Antibody replacements against a bacterial DUF1330 protein

An arginine projects from a helix of the target, a bacterial DUF1330 domain-containing protein, offering a binder both a positive charge and a long stem to lean against. A second arginine follows it, and nearby strands and loops expose nonpolar side chains and backbone. The binder is an antibody Fv, numbered sequentially along each chain. Every structure and every verdict on binding here comes from computation, not measurement.

Target sequence: MPALVFGNIVAVRNPEGLAEYRRRAASTLEPYGGRFFLRGADIDVLEGDWVPGHVSVVEFPSAEHARRWYRSPEYQELVAVRTGVDLQLVLFEGEEG

Starting design: VH: QVQLVESGAEVKKPGSSVKVSCKASGGTSRRFIFSWVRQAPGQGPEWMGGISSLYASTKYAPKFQGRVTITADDFAGTVYMELSSLRSEDTAMYYCAKSKNLIDYVSSDVWGKGTTVTVSS VL: QSVLTQPPSVSAAPGQKVTISCSGSSSNGELGPVSWYQQLPGTAPKLLIYDDDERLSGIPDRFSGSKSGTSATLGITGLQTGDEADYYCGTLDFSLGPRVVFGGGTKLTVL

Predicted structure:
């Protein structure tokens, strides 16, 4: 079953690290079957108090593919690069509707 | 749609300071990203700096570091740019602009009409 | 700081196509996300293309963008006399994070 990784950047204390992360992160997805579903979505808050930051969504063939991507040496190197970037990453796994 | 309106034109003497305001109106978000860009007669645009709700500090182009201050009044939707120690080469059209995304200043999709600052001795 | 180089002018006849280049310099050889702006006389710059190749809503599909390594290209097909303008590229200077550098501009003349 497909899985989604939701990413939400809410604060940036390391803008140089964010720029390097942006340059390199997309290429880490391909070996694990990840592709962007949304990149930098336009946000319209329809209800509630939550105001997202910069949102992206990546689709993977399965939750296990997403976990292998997250744990990969290639991606983990970029986690260090983005120290000081407040990124919320959430893996969603469920059934297709 | 978001509209941006800069304050009126200014004539200044060398060595003085100028503060320009930019009021944002229309469809807005509490998350924001604005730039100040200037353009001298016959020349291309020059990014001076910008302010964003996501970055801890205001960002400035190195050329203007130390002379420019950009601030925002979050609830009024107004952004300010102050340029100090004015010189004749600071004579230009000054624009405020809003970026399409929240994490960089390069994709400015809404611009004010601009305001002229003239520095003459 | 990075410098973006554009040809100072290009020209073509109505109905033809033209490309405008934008190249990085020695201070930063890699281009960040590239935007393209059109500026008609007496007006503010108008965003055409962002994120290298994404057309802003309302921009005709005869405008296109591409990027390869250290250079980017704006393509305009089916030239119209109303396309006569100055065109600017802009990108992030990766060494400066979110900061922007603009190209020097290209004057397009439609003969």
């Amino acid at each position: 079953m497909p899985a989604l990784v939701f990413g939400n950047i809410v604060a940036v204390r390391n803008p140089e690290g964010l720029a390097e992360y942006r340059r390199r992160a997309a290429s880490t997805l391909e070996p694990y079957g990840g592709r962007f579903f949304l990149r930098g979505a336009d946000i319209d808050v329809l209800e509630g108090d939550w105001v997202p930051g910069h949102v992206s969504v990546v689709e993977f063939p399965s939750a296990e593919h997403a976990r292998r991507w997250y744990r990969s040496p290639e991606y983990q190197e970029l986690v260090a690069v983005r120290t000081g970037v407040d990124l919320q990453l959430v893996l969603f796994e469920g059934e297709e509707g | 749609q978001v509209q941006l309106v800069e304050s009126g034109a200014e004539v200044k003497k060398p060595g003085s300071s100028v503060k320009v305001s930019c009021k944002a109106s229309g469809g807005t978000s509490r998350r924001f990203i604005f730039s100040w860009v200037r353009q001298a007669p016959g020349q291309g645009p020059e990014w001076m700096g910008g302010i964003s709700s996501l970055y801890a500090s205001t960002k400035y182009a190195p050329k203007f570091q130390g002379r420019v201050t950009i601030t925002a009044d979050d609830f009024a939707g107004t952004v300010y740019m102050e340029l100090s120690s004015l010189r004749s080469e600071d004579t230009a059209m000054y624009y405020c602009a809003k970026s399409k995304n929240l994490i960089d200043y390069v994709s400015s999709d809404v611009w004010g009409k601009g305001t002229t600052v003239t520095v003459s001795s | 700081q990075s410098v973006l180089t554009q040809p100072p002018s290009v020209s073509a006849a109505p109905g033809q196509k033209v490309t405008i280049s934008c190249s990085g310099s020695s201070s930063n050889g890699e281009l960040g996300p590239v935007s393209w702006y059109q500026q008609l006389p007496g007006t503010a710059p108008k965003l055409l293309i962002y994120d290298d190749d994404e057309r802003l809503s309302g921009i005709p599909d005869r405008f296109s963008g591409s990027k390869s390594g250290t250079s980017a290209t704006l393509g305009i097909t089916g030239l119209q006399t109303g396309d006569e303008a100055d065109y600017y590229c802009g990108t992030l200077d990766f060494s400066l994070g979110p900061r922007v550098v603009f190209g020097g501009g290209t004057k397009l003349t439609v003969l």

That first arginine, target R22, begins paired with heavy D104 and flanked by heavy I103. Target R23 pairs with light E30. The starting design is the current lead until a replacement improves on it.

Round 1. Our model suggests that heavy L54P severely hinders recognition of the target. This CDR-H2 leucine touches target I9 and hydrogen bonds, backbone to backbone, with target V12. The variant has no reliable placement. Proline lacks an amide hydrogen and restricts the loop, which may disrupt that pairing.

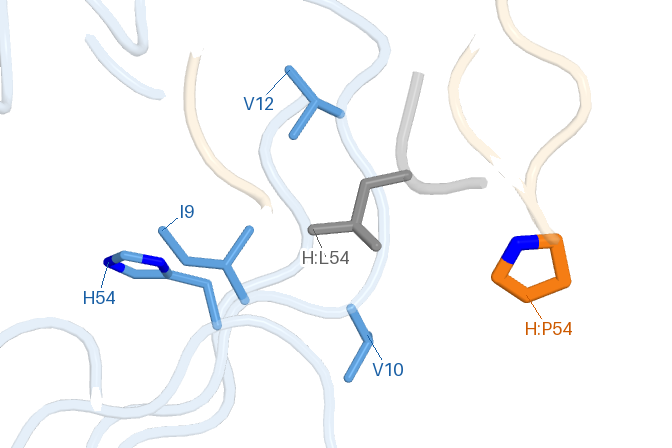
Heavy L54P laid onto the earlier pose, with the old side chain gray, the new one orange and target I9, V10, V12 and H54 blue. Throughout, dashed lines are the polar contacts of just the one model drawn; some don't hold up in repeat predictions, and the text doesn't count them.

Round 2. Judged against the current lead, heavy R31N/light G32N confers improved predicted binding. In CDR-H1, asparagine keeps the hydrogen bond to the target P52 backbone but gives up arginine's other contacts along target V51 to G53. In CDR-L1, where glycine has no steady partner, asparagine bonds to the target A19 backbone and rests against target R23.

Among other shifts, light D51 gains a salt bridge to target R22, while heavy K100 loses its bridge to target D42. A firmer hold on the helix is a plausible explanation, though neither replacement is tested alone. Both carry forward.

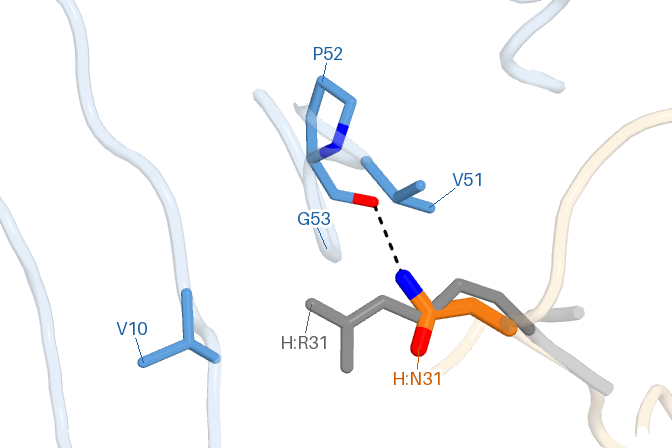
Heavy R31N beside target V10, V51, P52 and G53.

Round 3. With heavy L54I, the design is likely a poorer binder than the current lead. Isoleucine keeps the backbone bond to target V12 and spreads its contact from target V10 to A11 and V12. The contacts do not explain the decline, though branching close to the backbone may suit this loop less well.

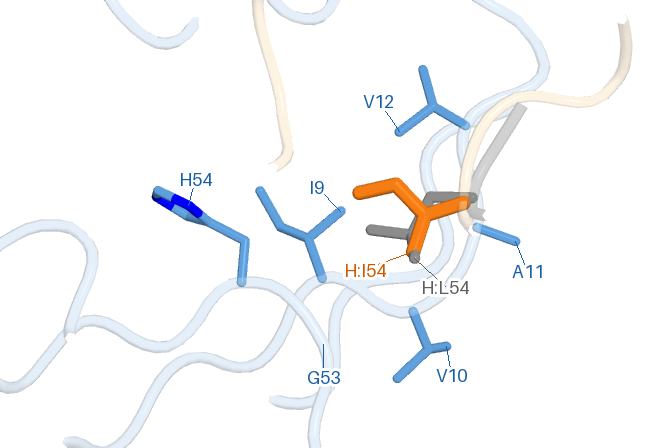
Heavy L54I beside target V10, A11 and V12.

Round 4. Against the target, heavy L54K/L102S is predicted to make for a much worse binder. The leucines lie against target V10 and G53, respectively, and no dependable complex emerges without them. Polar side chains probably cover these surfaces poorly, but the two effects cannot be separated.

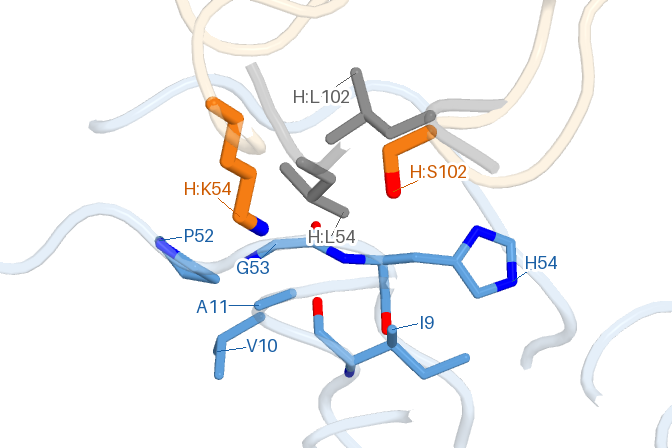
Heavy L54K/L102S laid onto the earlier pose, near target V10, P52 and G53.

Round 5. It seems that light N32H, placed in the current lead, is strongly unfavorable to modelled binding. Histidine still meets target R23, but the bond to the target A19 backbone disappears, and light F94 leaves target P15. The ring presumably cannot position a donor as asparagine's amide does.

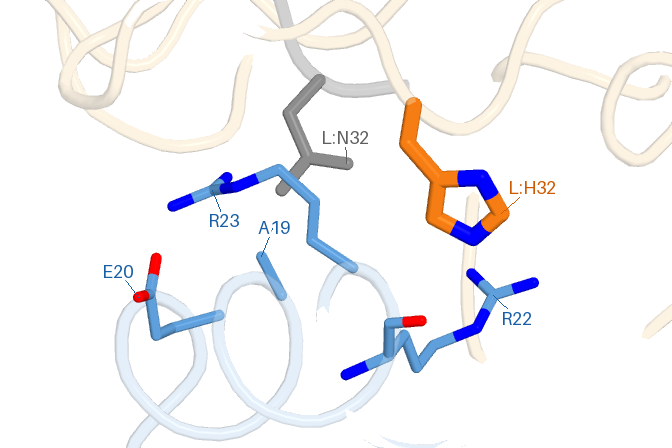
Light N32H beside target A19, E20, R22 and R23.

Round 6. If light N32E were made, binding would probably be badly compromised. The model cannot settle the variant on the target. Charged glutamate cannot donate a hydrogen bond to the target A19 backbone, and its extra length may fit poorly beside target R23.

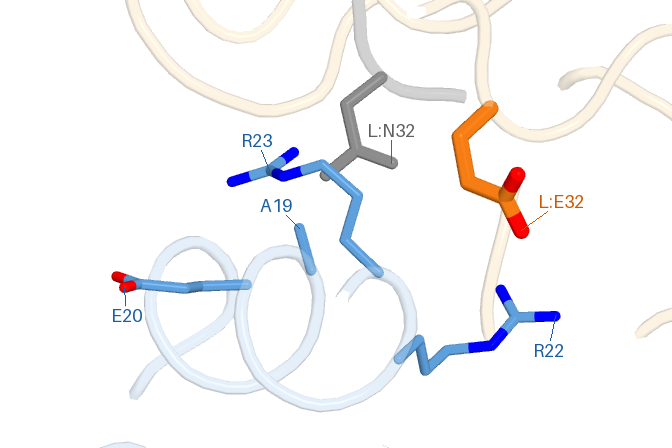
Light N32E near target A19, E20, R22 and R23.

Round 7. Our model suggests that heavy Y55V/light D51E greatly hinders recognition. In the current lead, the CDR-H2 tyrosine covers target V12 and P15, and the CDR-L2 aspartate pairs with target R22. The variant's placement is uncertain. Valine may fall short, the longer acid may misalign, or both.

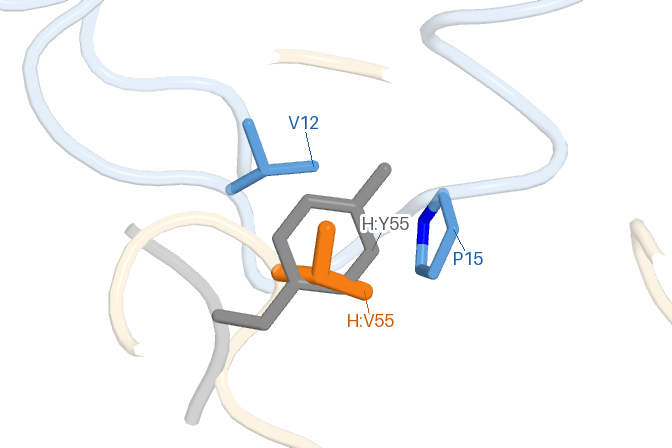
Heavy Y55V beside target V12 and P15.

Round 8. Compared with the current lead, heavy R30E/Y55G confers sharply diminished predicted binding, and no trustworthy pose results. One replacement reverses the charge of a CDR-H1 residue resting on target V51. The other removes the side chain over target V12 and P15. Either could be responsible.

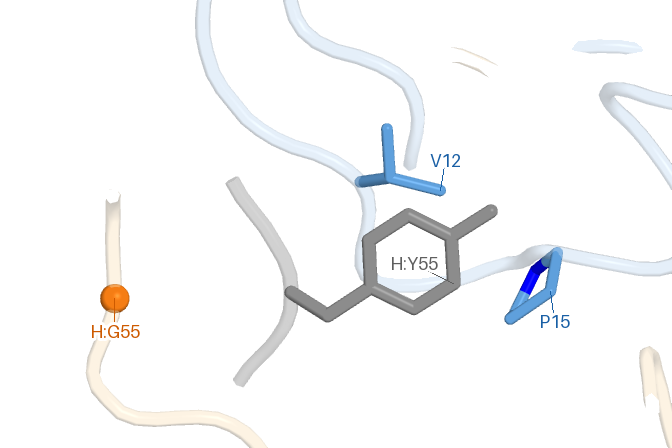
Heavy Y55G laid onto the earlier pose, near target V12 and P15.

Round 9. Heavy D104I/light L92F likely gives a far poorer binder than the current lead. Isoleucine cannot form aspartate's salt bridge to target R22, and phenylalanine adds bulk where the CDR-L3 leucine only grazes target A19. With no reliable complex, lost charge and crowding both remain possible causes.

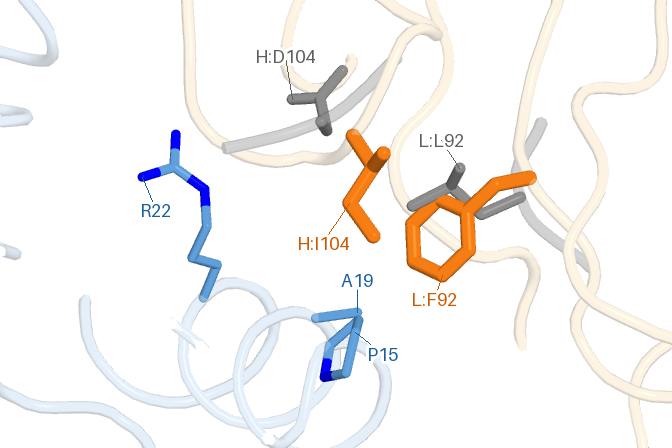
Heavy D104I/light L92F with target P15, A19 and R22.

Round 10. Against the target, heavy Y55E makes for a better predicted binder. Glutamate keeps tyrosine's contacts with target V12 and P15, so an aromatic ring appears unnecessary here. Its methylene groups may supply enough surface, and the return of the salt bridge between heavy K100 and target D42 may contribute. This becomes the current lead.

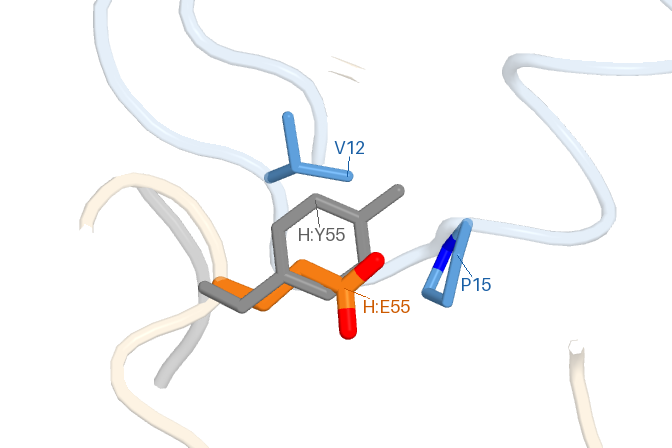
Heavy Y55E beside target V12 and P15.

Round 11. Placed in the current lead, heavy N101H seems unfavorable to computed binding. Asparagine and histidine both sit against target H54 from this CDR-H3 position, so the contacts leave the difference unexplained.

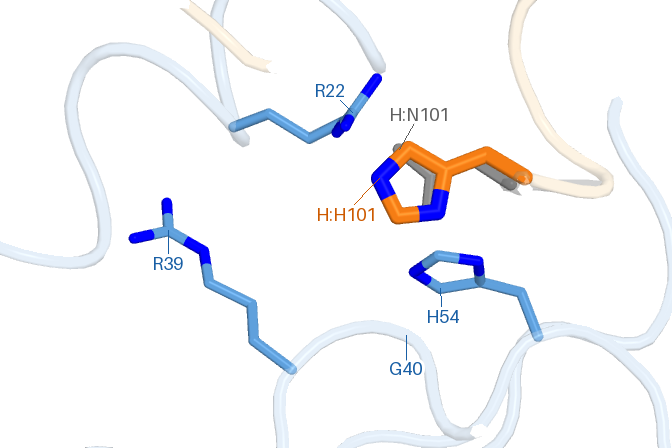
Heavy N101H with target R22, R39, G40 and H54.

Round 12. Were heavy N101R made, binding would be expected to suffer greatly. Arginine leaves target H54 for G40 and brings its charge close to target R22, while light F94 loses touch with target E16. Repulsion probably compounds a poor tolerance for larger side chains here.

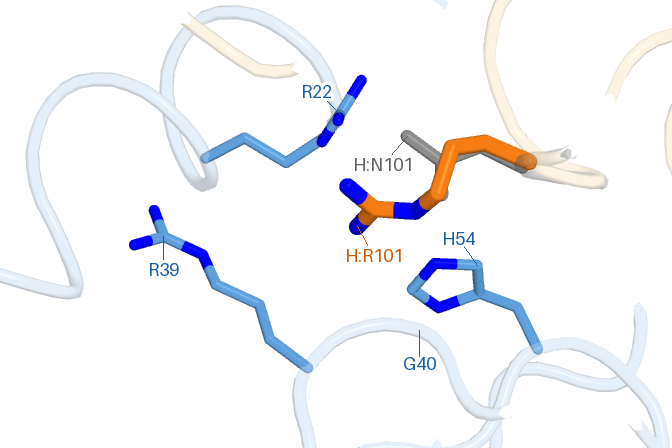
Heavy N101R with target R22, R39, G40 and H54.

Round 13. Our model suggests that light Y50R strongly hinders recognition. This framework tyrosine only brushes target R39, whereas arginine bonds to that residue's backbone. Heavy K100 settles against target D42, but heavy E55 loses target P15. The new bond may not repay the cost of adding positive charge beside an arginine-rich surface.

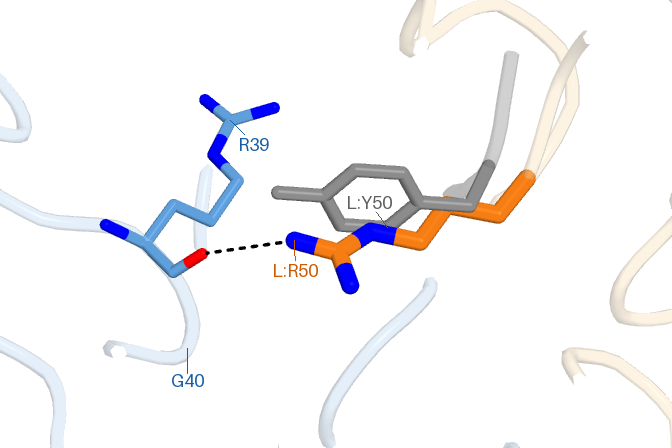
Light Y50R beside target R39 and G40.

Round 14. Judged against the current lead, heavy E55Q/light Y50W confers much weaker predicted binding. Glutamine still covers target V12 and P15, tryptophan still only skims target R39, and light D51 even gains a salt bridge to that arginine. These contacts do not account for the drop, which cannot be assigned to either replacement.

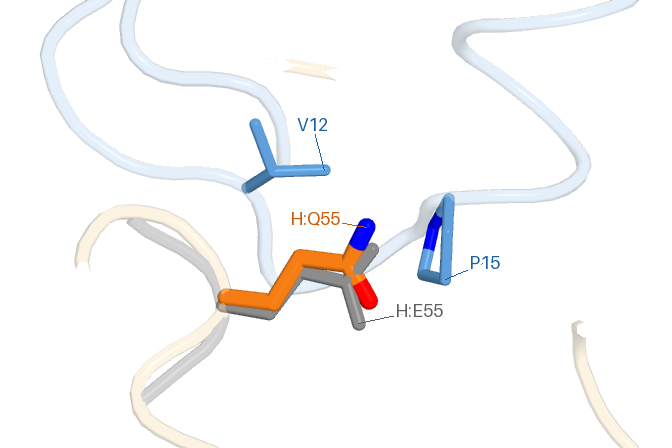
Heavy E55Q beside target V12 and P15.

Round 15. Light N32D likely yields a poorer binder than the current lead. Aspartate forms a salt bridge with target R23, but light E30 loses its hold on that arginine and the bond to the target A19 backbone is gone. The design apparently swaps one ion pair for another at the cost of a hydrogen bond.

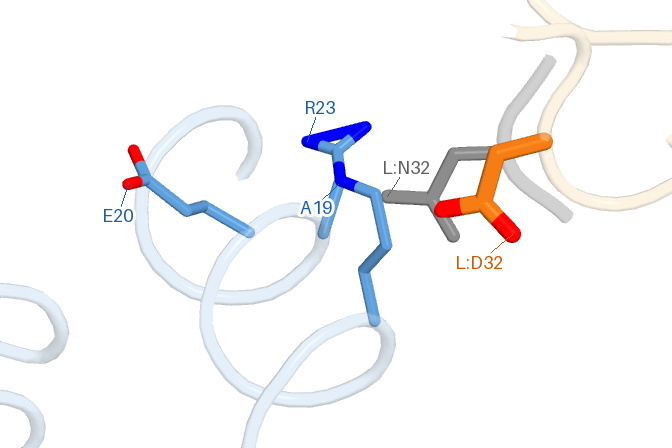
Light N32D beside target A19, E20 and R23.

Round 16. Heavy I103L/light D51R is predicted to make for a far worse binder. Leucine retains isoleucine's contacts with target I9, L18, R22 and H54. The new arginine turns a salt bridge with target R22 into like charges facing target R22 and R39, and heavy K100 loses its bridge to target D42. Repulsion is the likelier cause, although the replacements are not separated.

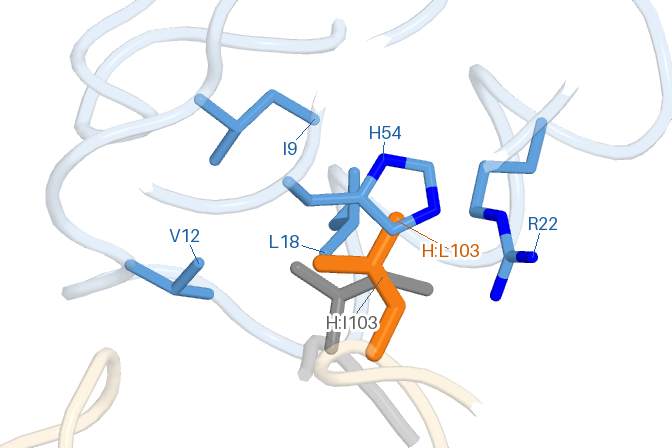
Heavy I103L among target I9, L18, R22 and H54.

Round 17. It seems that light P98E, placed in the current lead, is favorable to predicted binding. Proline in CDR-L3 hardly reaches target P15, whereas glutamate lies against it. The fuller contact may explain the gain, which comes even though heavy D104 loses its salt bridge to target R22. The replacement is kept.

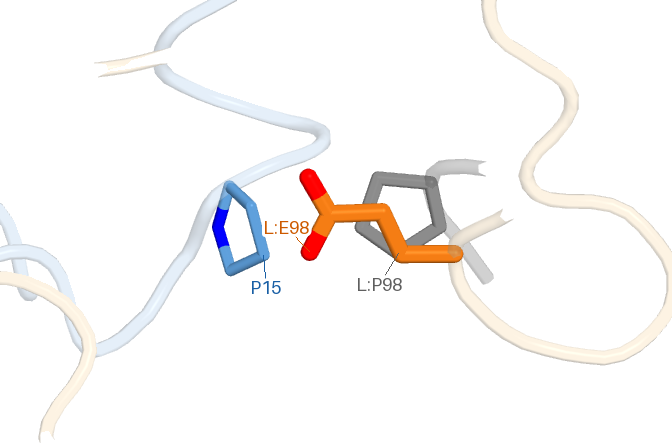
Light P98E beside target P15.

The best design overall carries heavy R31N/Y55E and light G32N/P98E. It is predicted to bind far better than the start, with a confidently modelled interface.

Final design: VH: QVQLVESGAEVKKPGSSVKVSCKASGGTSRNFIFSWVRQAPGQGPEWMGGISSLEASTKYAPKFQGRVTITADDFAGTVYMELSSLRSEDTAMYYCAKSKNLIDYVSSDVWGKGTTVTVSS VL: QSVLTQPPSVSAAPGQKVTISCSGSSSNGELNPVSWYQQLPGTAPKLLIYDDDERLSGIPDRFSGSKSGTSATLGITGLQTGDEADYYCGTLDFSLGERVVFGGGTKLTVL

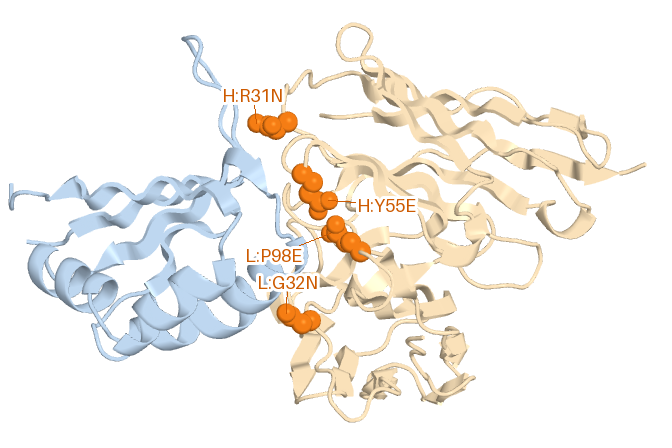
The whole final complex, with the target pale blue, the binder pale orange and side chains that differ from the start as orange spheres.

The predictions favor a binder that meets the target's helical arginines with acids, light D51 at target R22 and light E30 at target R23, while heavy K100 answers target D42. They favor small amides for exposed backbone: heavy N31 at target P52 and, with more direct support, light N32 at target A19, where histidine and both acids fare worse.

Nonpolar contact comes from heavy I103 among target I9, L18, R22 and H54, light F94 along the helix, and heavy L54, whose backbone pairs with target V12. Around target P15, the predictions favor side chains with enough reach, and glutamate serves at both heavy 55 and light 98.

They disfavor new positive charge near target R22 and R39, larger residues at heavy 101, and proline or isoleucine at heavy 54. An added contact does not by itself signal better predicted binding, especially when it displaces an existing one.